Design of an antibody Fv against a putative Halomonas antitoxin

The target is a putative antitoxin component of a toxin-antitoxin system, from the TIGR02293 family of Halomonas. The sequence used may represent one domain of the protein.

Target sequence: MSHNTHDRILAVVNLAADVFEDREVAISWMNRPNAALEGHTPSALCDTELGERQVRQVLHALEWGGVV

Starting Fv: VH: QVQLVESGGVVVQPGGSLRLSCAASGFTFSSYPMHWVRQAPGKGLEWVSLINGSSSEIHYSDSVKGRFTISRDNSKNSLYLQMNSLRTEDTALYYCAKFPRVLREERPEDAWGQGTLVTVSS VL: QSVLTQPPSASGTPGQRVTISCSGSSANIGSNGVNWYQHLPGTAPKLLIYSNNKRPSGVPDRFSGSKSGTSASLAISGLQSEDEADYYCAAWDGGPIMVFGGGTKLTVL

Predicted structure:
Amino acid sequence: MSHNTHDRILAVVNLAADVFEDREVAISWMNRPNAALEGHTPSALCDTELGERQVRQVLHALEWGGVV
Amino acid sequence: QVQLVESGGVVVQPGGSLRLSCAASGFTFSSYPMHWVRQAPGKGLEWVSLINGSSSEIHYSDSVKGRFTISRDNSKNSLYLQMNSLRTEDTALYYCAKFPRVLREERPEDAWGQGTLVTVSS
Amino acid sequence: QSVLTQPPSASGTPGQRVTISCSGSSANIGSNGVNWYQHLPGTAPKLLIYSNNKRPSGVPDRFSGSKSGTSASLAISGLQSEDEADYYCAAWDGGPIMVFGGGTKLTVL
């Protein structure tokens, strides 16, 4: 795992923890296949800036009522 | 009952600085993203800034980037907006707001304060 | 200049149904939830609709919202004189940023 991927995962876990108000739920969510992400896990998508952006968009949609 | 009360709006000269405050009650402030929204005289609502519960997500409109700083003190249930290098176009009624969050909330609600008026004038 | 486009005005007579449109992009309305606010000058904005079509407690069902593609609509049936106000659409835009429409002044004739 590259340093950039590690940093992106940590940042997204922190966002997910804020969204779910539970860090263990956030970590679990990051490591589950997700249909809104074409079956990828959120952590796997954090390999790229584009993948991270997609994961962040799903988290915001969950919180505020967007399309996932 | 959710309440948001803004304060600190005054008349200030261009180039000046001002700090707005917003006191929150009736909800779990520390976990809730908070916003500033303003309305200039005769104009519509303009989103200004956002800070999430942990302060790990902070965003500004292009019109205020580099001049305004949003912050919060969760121990005091307070939201702040530090406004520097004020311009006449920053004249507006400033609201603090929470927007309706749907995740894990049975009855999402918004809340807005009454607003605090900032006038930037020579 | 607002990110979301609304007609600057609308009008109707009591008892009629009026609609207010809101046009955006795939990055905001197309992908994210839409809220509608009623705003009477001198008061705080009031939420009428969240998540495209849901009403918070206390908002009568004569207010309804819908979304199609990159456009949203607020409908007010059984128009009443107290509905005379400014109406704003709002949406998330590409992430955590909220964007507003320019507002529509509704006149009840």

The site comprises the helical residues N14, L15, D18, V19, F20, R56, Q57, H60, L62, E63 and W64, and the loop residues E21, G65, G66 and V67. Binder residues carry the prefix VH or VL, and unprefixed residues belong to the target. Numbering is sequential along each chain and follows no antibody scheme.

All structures and outcomes here are predicted rather than measured, and real binding may differ. Each step is made on, and compared with, the best design so far, called the reference.

Step 1. VH N52H, in CDR-H2, raises computed binding sharply. The asparagine forms a hydrogen bond with D18, whereas the histidine rests against L15 and D18 and hydrogen-bonds to E63. Nearby, VH S54 gains a backbone hydrogen bond to D18, and VH S56 settles against N14 and L15. The imidazole offers both a flat face and polar nitrogens, which probably lets it link the two stretches of target. This design becomes the reference.

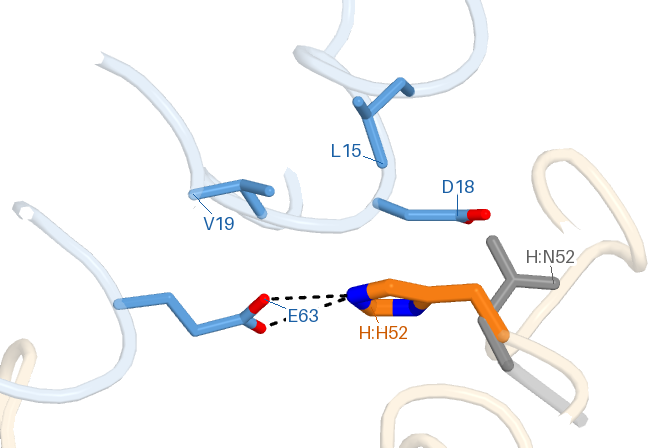
VH N52H with target L15, D18, V19 and E63; in the close-ups the old side chain is gray, the new one orange and the target's residues blue. These views use one predicted model apiece and draw its polar contacts as dashes; the description keeps to bonds found in a majority of the models.

Step 2. VH S54K/VH S56V/VL W92V is far less likely to bind, by the model. In the reference, both serines hydrogen-bond to D18, and VL W92 lies against W64. The variant cannot be placed reliably, so its contacts are unknown. It removes the hydroxyls around an aspartate and an aromatic partner for a tryptophan, and either loss could matter.

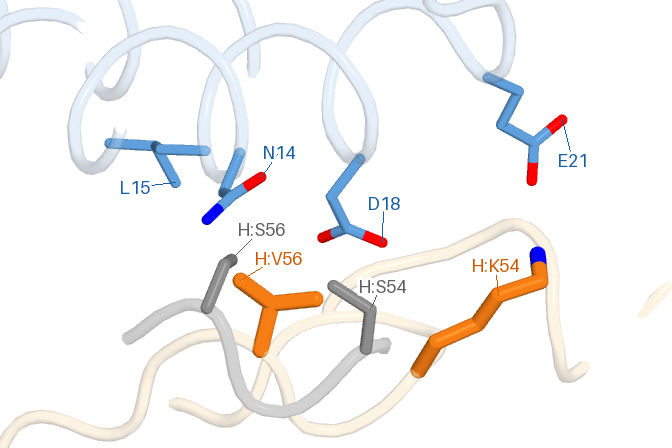
VH S56V and VH S54K, with target N14, L15, D18 and E21.

Step 3. VL P96S ranks far worse. This CDR-L3 proline sits against H60, and the serine variant yields no dependable binding geometry. Proline supplies a nonpolar ring and restrains the backbone, so serine may cost both a contact surface and the shape of the loop.

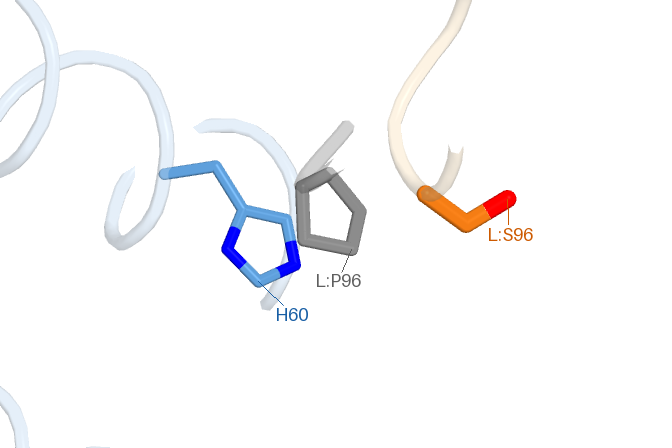
VL P96S laid onto the reference pose, with target H60.

Step 4. VH E57F is computed to be strongly unfavorable. The CDR-H2 glutamate lies along L15, forms a salt bridge with R56 and hydrogen-bonds to H60. The model finds no convincing arrangement for the variant. Phenylalanine could in principle cover a leucine, but it cannot replace the carboxylate, which suggests that the polar interactions matter here.

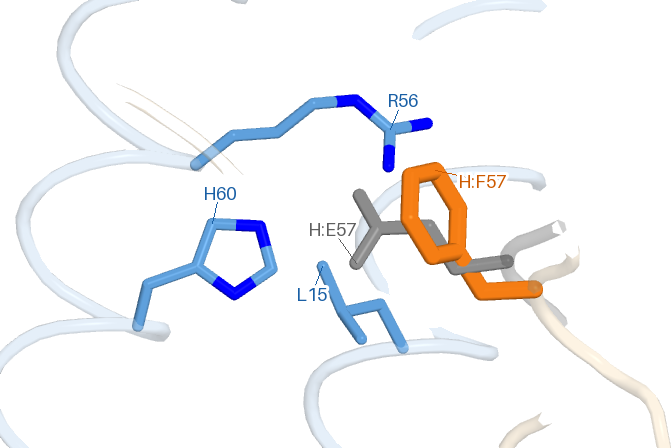
VH E57F, with target L15, R56 and H60.

Step 5. With VH E57D/VH F99Y/VL N32R, computed binding goes down. The shorter aspartate keeps the L15 contact and the R56 salt bridge but no longer bonds to H60, which instead takes a hydrogen bond from VL R32. VH Y99 meets W64 more fully than the phenylalanine does. Elsewhere, VH L50 and VH H52 gain contact with W64, while VH R101 leaves it and VH H52 leaves L15. The reach of glutamate may matter, although the three changes cannot be separated.

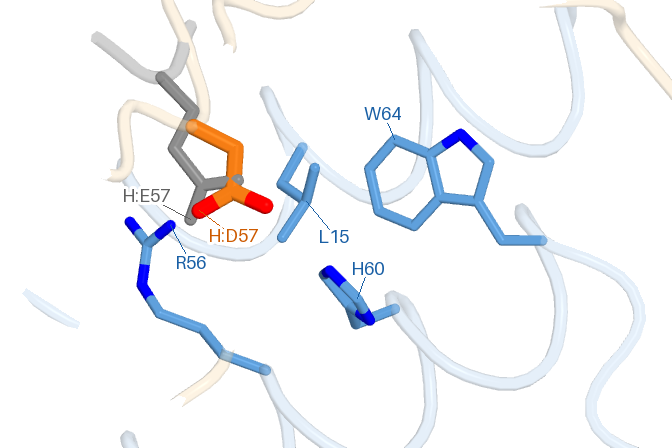
VH E57D, with target L15, R56, H60 and W64.

Step 6. VH E57Y/VL G94N ranks well below the reference, by a large margin. The glutamate that engages R56 and H60 is again replaced by a ring, and a CDR-L3 glycine that grazes Q57 acquires a side chain. No trustworthy complex emerges. In light of step 4, loss of the carboxylate is a plausible cause, with the effect of the asparagine unresolved.

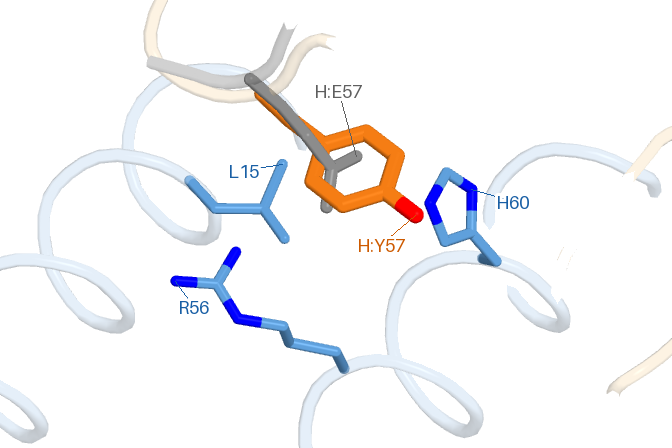
VH E57Y, with target L15, R56 and H60.

Step 7. VH L103W/VL G95V lowers computed binding steeply. The CDR-H3 leucine contacts V19 and E63 and makes a main-chain hydrogen bond with E63. Tryptophan spreads over V19, F20 and L62 but gives up both interactions with E63, and VH R104 loses its contact with F20 and its bond to the V19 backbone. VL V95, like the glycine, only brushes H60. The indole may be too bulky for this hydrophobic patch, though the valine could also strain its own loop.

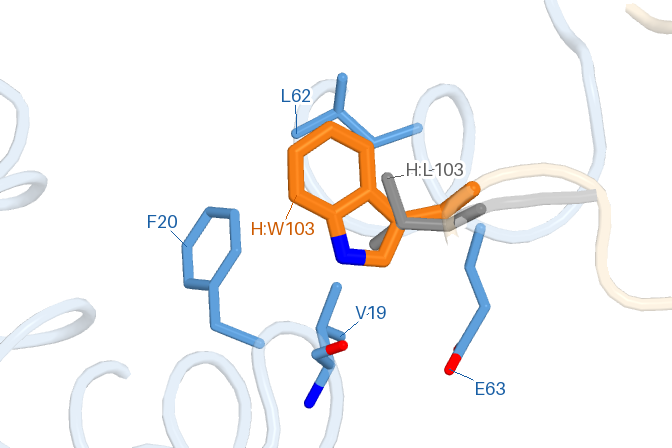
VH L103W, with target V19, F20, L62 and E63.

Step 8. VH P33A/VH H52N/VH S55G makes binding much less likely, by the model. These changes remove the CDR-H1 proline that rests on W64, the histidine that links L15, D18 and E63, and a serine at the fringe of D18. The variant's position on the target is uncertain. Reversing step 1 probably accounts for part of the loss, and the other two changes may add to it.

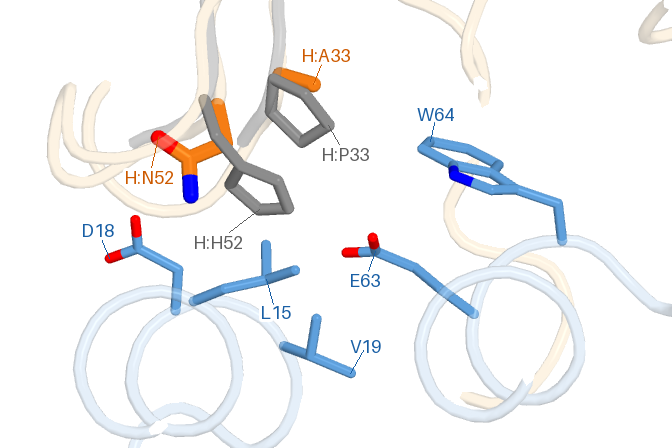
VH H52N and VH P33A laid onto the reference pose, with target L15, D18, V19, E63 and W64.

Step 9. VH S54G/VL G33S is computed to be unfavorable. Glycine keeps the backbone hydrogen bond to D18 but has no hydroxyl for the side-chain bond, and VH H52 loses contact with L15. In CDR-L1, the new serine bonds to the backbone of W64 and G65, where the glycine only skims G65. VH S56 also gains a backbone bond to D18. These additions apparently fail to offset the losses.

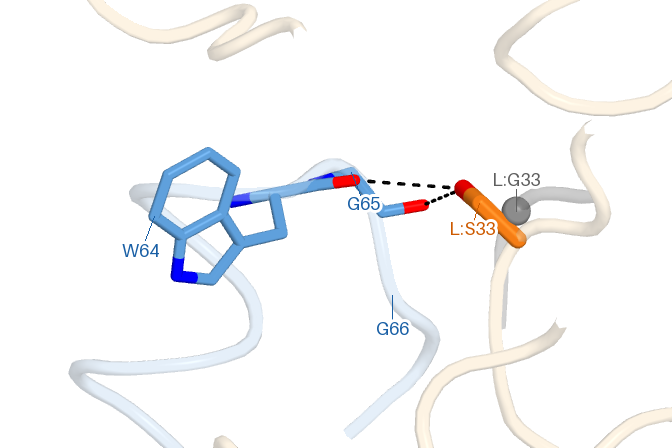
VL G33S, with target W64, G65 and G66.

Step 10. VH S54Y ranks worse. Tyrosine retains the backbone bond to D18 and leans against that residue, but the side-chain hydrogen bond disappears. VH H52 trades its contact with L15 for added contact with E63. A large ring seems to suit the space beside this aspartate less well than a compact hydroxyl.

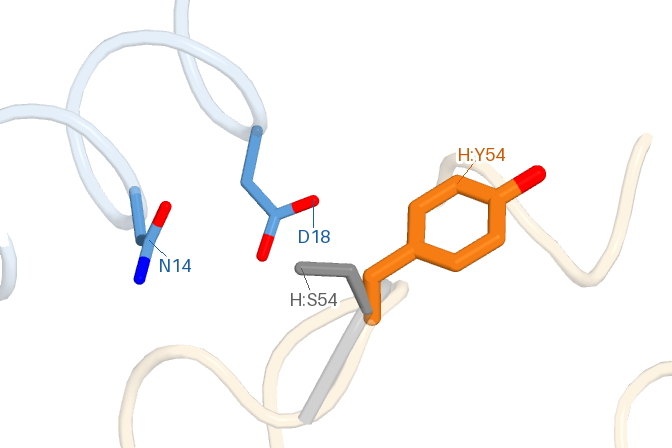
VH S54Y, with target N14 and D18.

Step 11. For VL W92M/VL G94Y, computed binding drops a long way. Methionine still touches W64, tyrosine makes fuller contact with Q57 than glycine does, and VH L103 gains contact with L62. The contacts alone do not explain the drop. A flexible methionine may be a poor substitute for a rigid indole, or CDR-L3 may need its glycine.

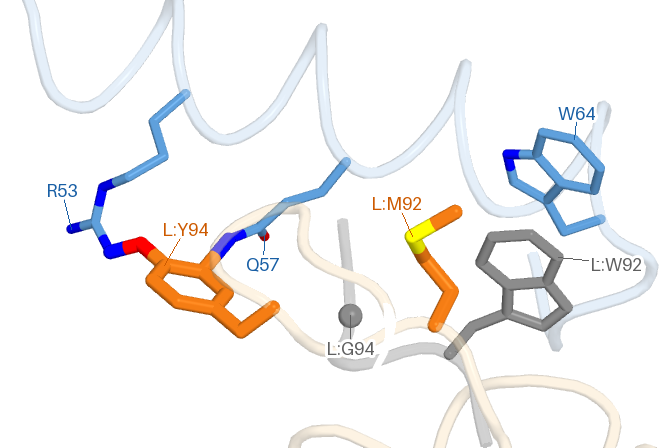
VL W92M and VL G94Y, with target R53, Q57 and W64.

Step 12. VH S54N is less likely to bind, by the model. Asparagine preserves both the backbone and side-chain hydrogen bonds to D18, and the only loss is the bond from VH R104 to the V19 backbone. Hydrogen bonding to D18 is therefore not the whole explanation at this position. Taken with step 10, the result suggests that the small size and geometry of serine also count.

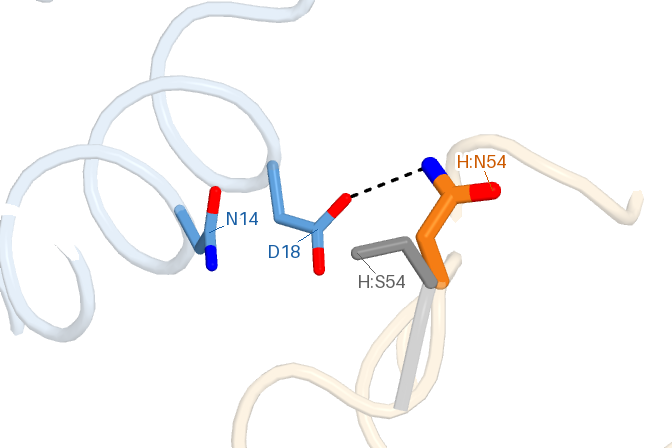
VH S54N, with target N14 and D18.

Step 13. With VH P100A/VH L103I/VL S51V, computed binding goes up. The leucine contacts V19 and E63, whereas isoleucine contacts F20, L62 and E63. VH A100 stays at the margin of W64, like the proline, and VL V51 brings CDR-L2 into light contact with W64 and G65. VH H52 also lies closer against E63.

The gain comes despite losing the main-chain bond from VH 103 to E63 and the bond from VH R104 to V19, so similar losses in steps 7 and 12 need not be decisive. A medium-sized branched side chain may fit the hydrophobic patch well, but no change is isolated. All three are carried into the new reference.

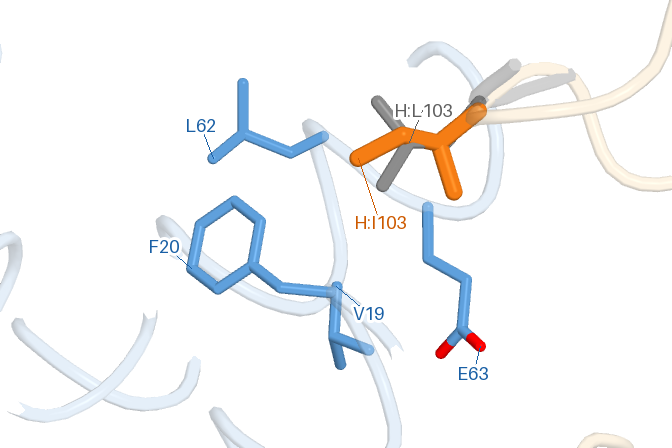
VH L103I, with target V19, F20, L62 and E63.

Step 14. VH G53A/VH R104N ranks better. The added methyl group in CDR-H2 rests on D18, which glycine hardly reaches. In CDR-H3, asparagine keeps the hydrogen bond to the F20 backbone but gives up the arginine's contacts with F20 and E21, including the salt bridge to E21. VH S31 also leaves E21. That salt bridge thus appears dispensable, perhaps because VH R101 also pairs with E21. Either change could supply the gain, and both pass into the reference.

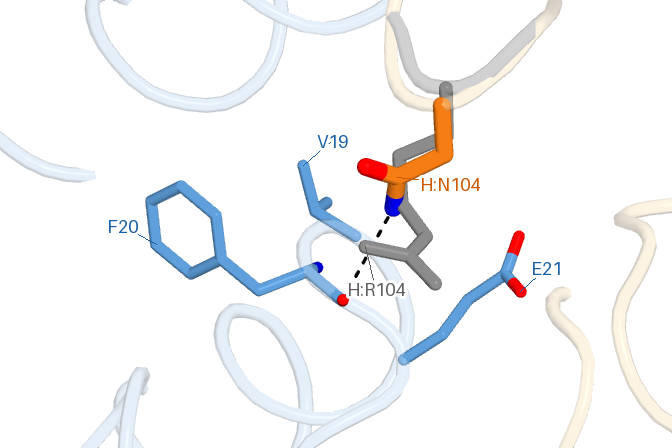
VH R104N, with target V19, F20 and E21.

Step 15. VH S54Y/VL S31V lowers computed binding. As in step 10, tyrosine exchanges a side-chain hydrogen bond for simple contact with D18, and here VH A53 loses its contact with D18 too. VL V31 keeps the serine's main-chain bond to V67. Gains elsewhere, including a restored main-chain bond from VH I103 to E63, do not compensate. Tyrosine is the likelier cause, since it is also unfavorable alone.

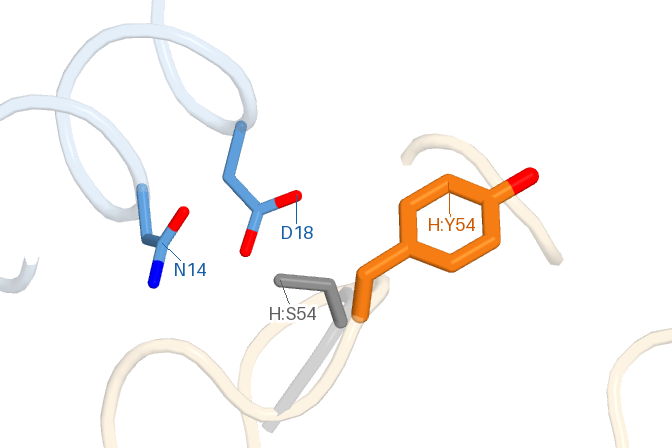
VH S54Y, with target N14 and D18.

Step 16. VH V102L/VL S31D/VL G95E is computed to be highly unfavorable. Leucine keeps the valine's main-chain bond to E63 and contact with W64, and extends to G65, while VH I103 loses L62. VL D31 still bonds to V67 through its backbone, and VL G33 gains a main-chain bond to G65. VL E95 has no stable target partner, whereas the glycine grazes H60. These modest shifts do not explain so large a decline, though added negative charge near an acidic target may contribute.

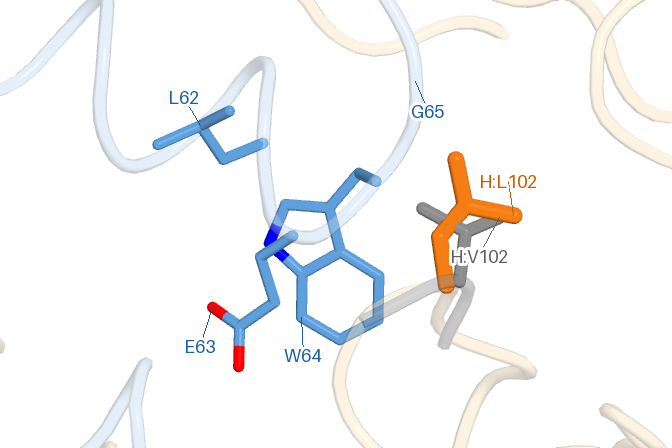
VH V102L, with target L62, E63, W64 and G65.

Step 17. VH A53R/VH F99M/VL G95Y ranks below the reference. Arginine contacts D18 as alanine does, without forming a salt bridge. Methionine largely withdraws from W64, against which the phenylalanine sits in the reference. VL Y95 reaches the target's R53 and R56, and VH V102 gains contact with G65. Weaker aromatic cover of W64 may outweigh these additions, but the individual effects are unknown.

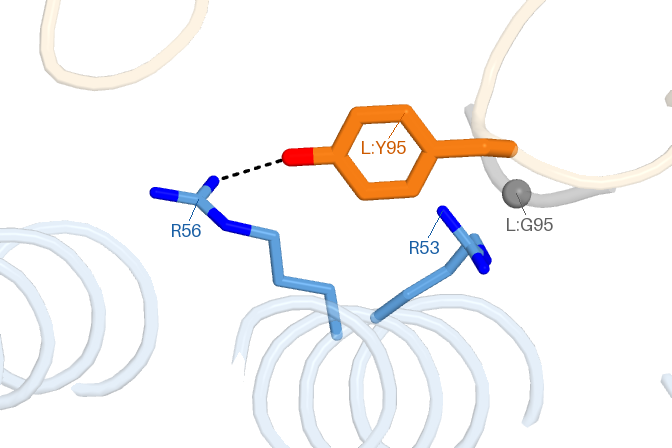
VL G95Y with target R53 and R56, the reference binder laid onto the new pose.

Step 18. VH S54N/VH R101E sends computed binding far down. In the reference, the CDR-H3 arginine forms salt bridges with E21 and E63 and lies against E63 and W64. The variant has no well-determined binding mode. Asparagine alone causes a smaller decline on an earlier reference in step 12, so placing a negative charge between two glutamates probably accounts for much of this one.

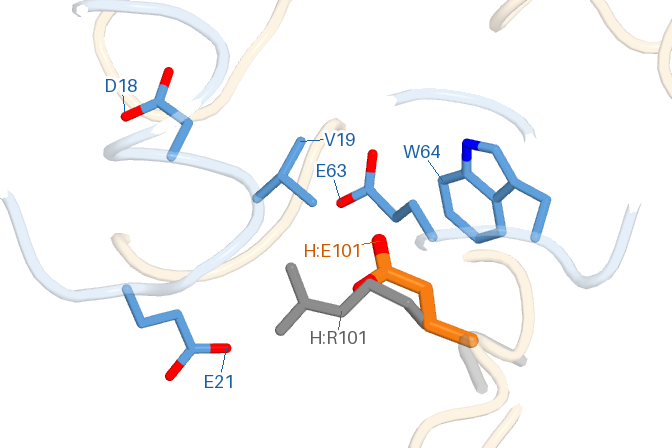
VH R101E laid onto the reference pose, with target D18, V19, E21, E63 and W64.

The best design overall is that of step 14, which carries VH N52H/G53A/P100A/L103I/R104N and VL S51V. It ranks far better than the starting Fv, and its interface is predicted with confidence.

Final Fv: VH: QVQLVESGGVVVQPGGSLRLSCAASGFTFSSYPMHWVRQAPGKGLEWVSLIHASSSEIHYSDSVKGRFTISRDNSKNSLYLQMNSLRTEDTALYYCAKFARVINEERPEDAWGQGTLVTVSS VL: QSVLTQPPSASGTPGQRVTISCSGSSANIGSNGVNWYQHLPGTAPKLLIYVNNKRPSGVPDRFSGSKSGTSASLAISGLQSEDEADYYCAAWDGGPIMVFGGGTKLTVL

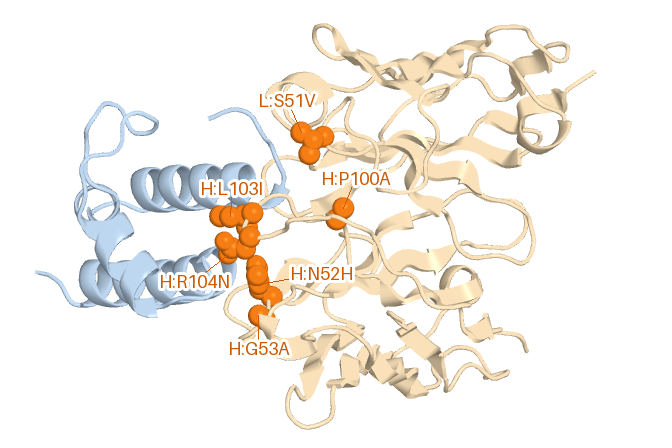
The whole final complex, with the target pale blue, the binder pale orange and the side chains that differ from the start as orange spheres.

The predictions favor a CDR-H2 that surrounds D18 with compact side chains: histidine at VH 52, which also bonds to E63, serines at VH 54 and VH 56, and alanine at VH 53. They favor complementary charges on either side, with glutamate at VH 57 reaching R56 and H60, and arginine at VH 101 bridging E21 and E63. Of these, only the preferences at VH 52, 54 and 57 rest on single changes.

In the modelled complex, W64 is enclosed by the rings and nonpolar side chains of VH P33, VH F99, VH V102 and VL W92, and H60 rests against proline at VL 96. The patch formed by V19, F20 and L62 accommodates a medium-sized aliphatic residue such as isoleucine at VH 103, and a neutral asparagine at VH 104 suffices to bond to the F20 backbone. Main-chain bonds from VH 102 to E63 and from VL 31 to V67 hold the target's C-terminal stretch.

The predictions disfavor replacing the serine at VH 54 or the proline at VL 96, and putting an aromatic residue at VH 57. On the less direct evidence of combined changes, they also argue against an acid at VH 101, tryptophan at VH 103, loss of the aromatic rings beside W64, and side chains at the glycines VL 94 and VL 95. Added contacts alone are a poor guide to predicted binding at this site.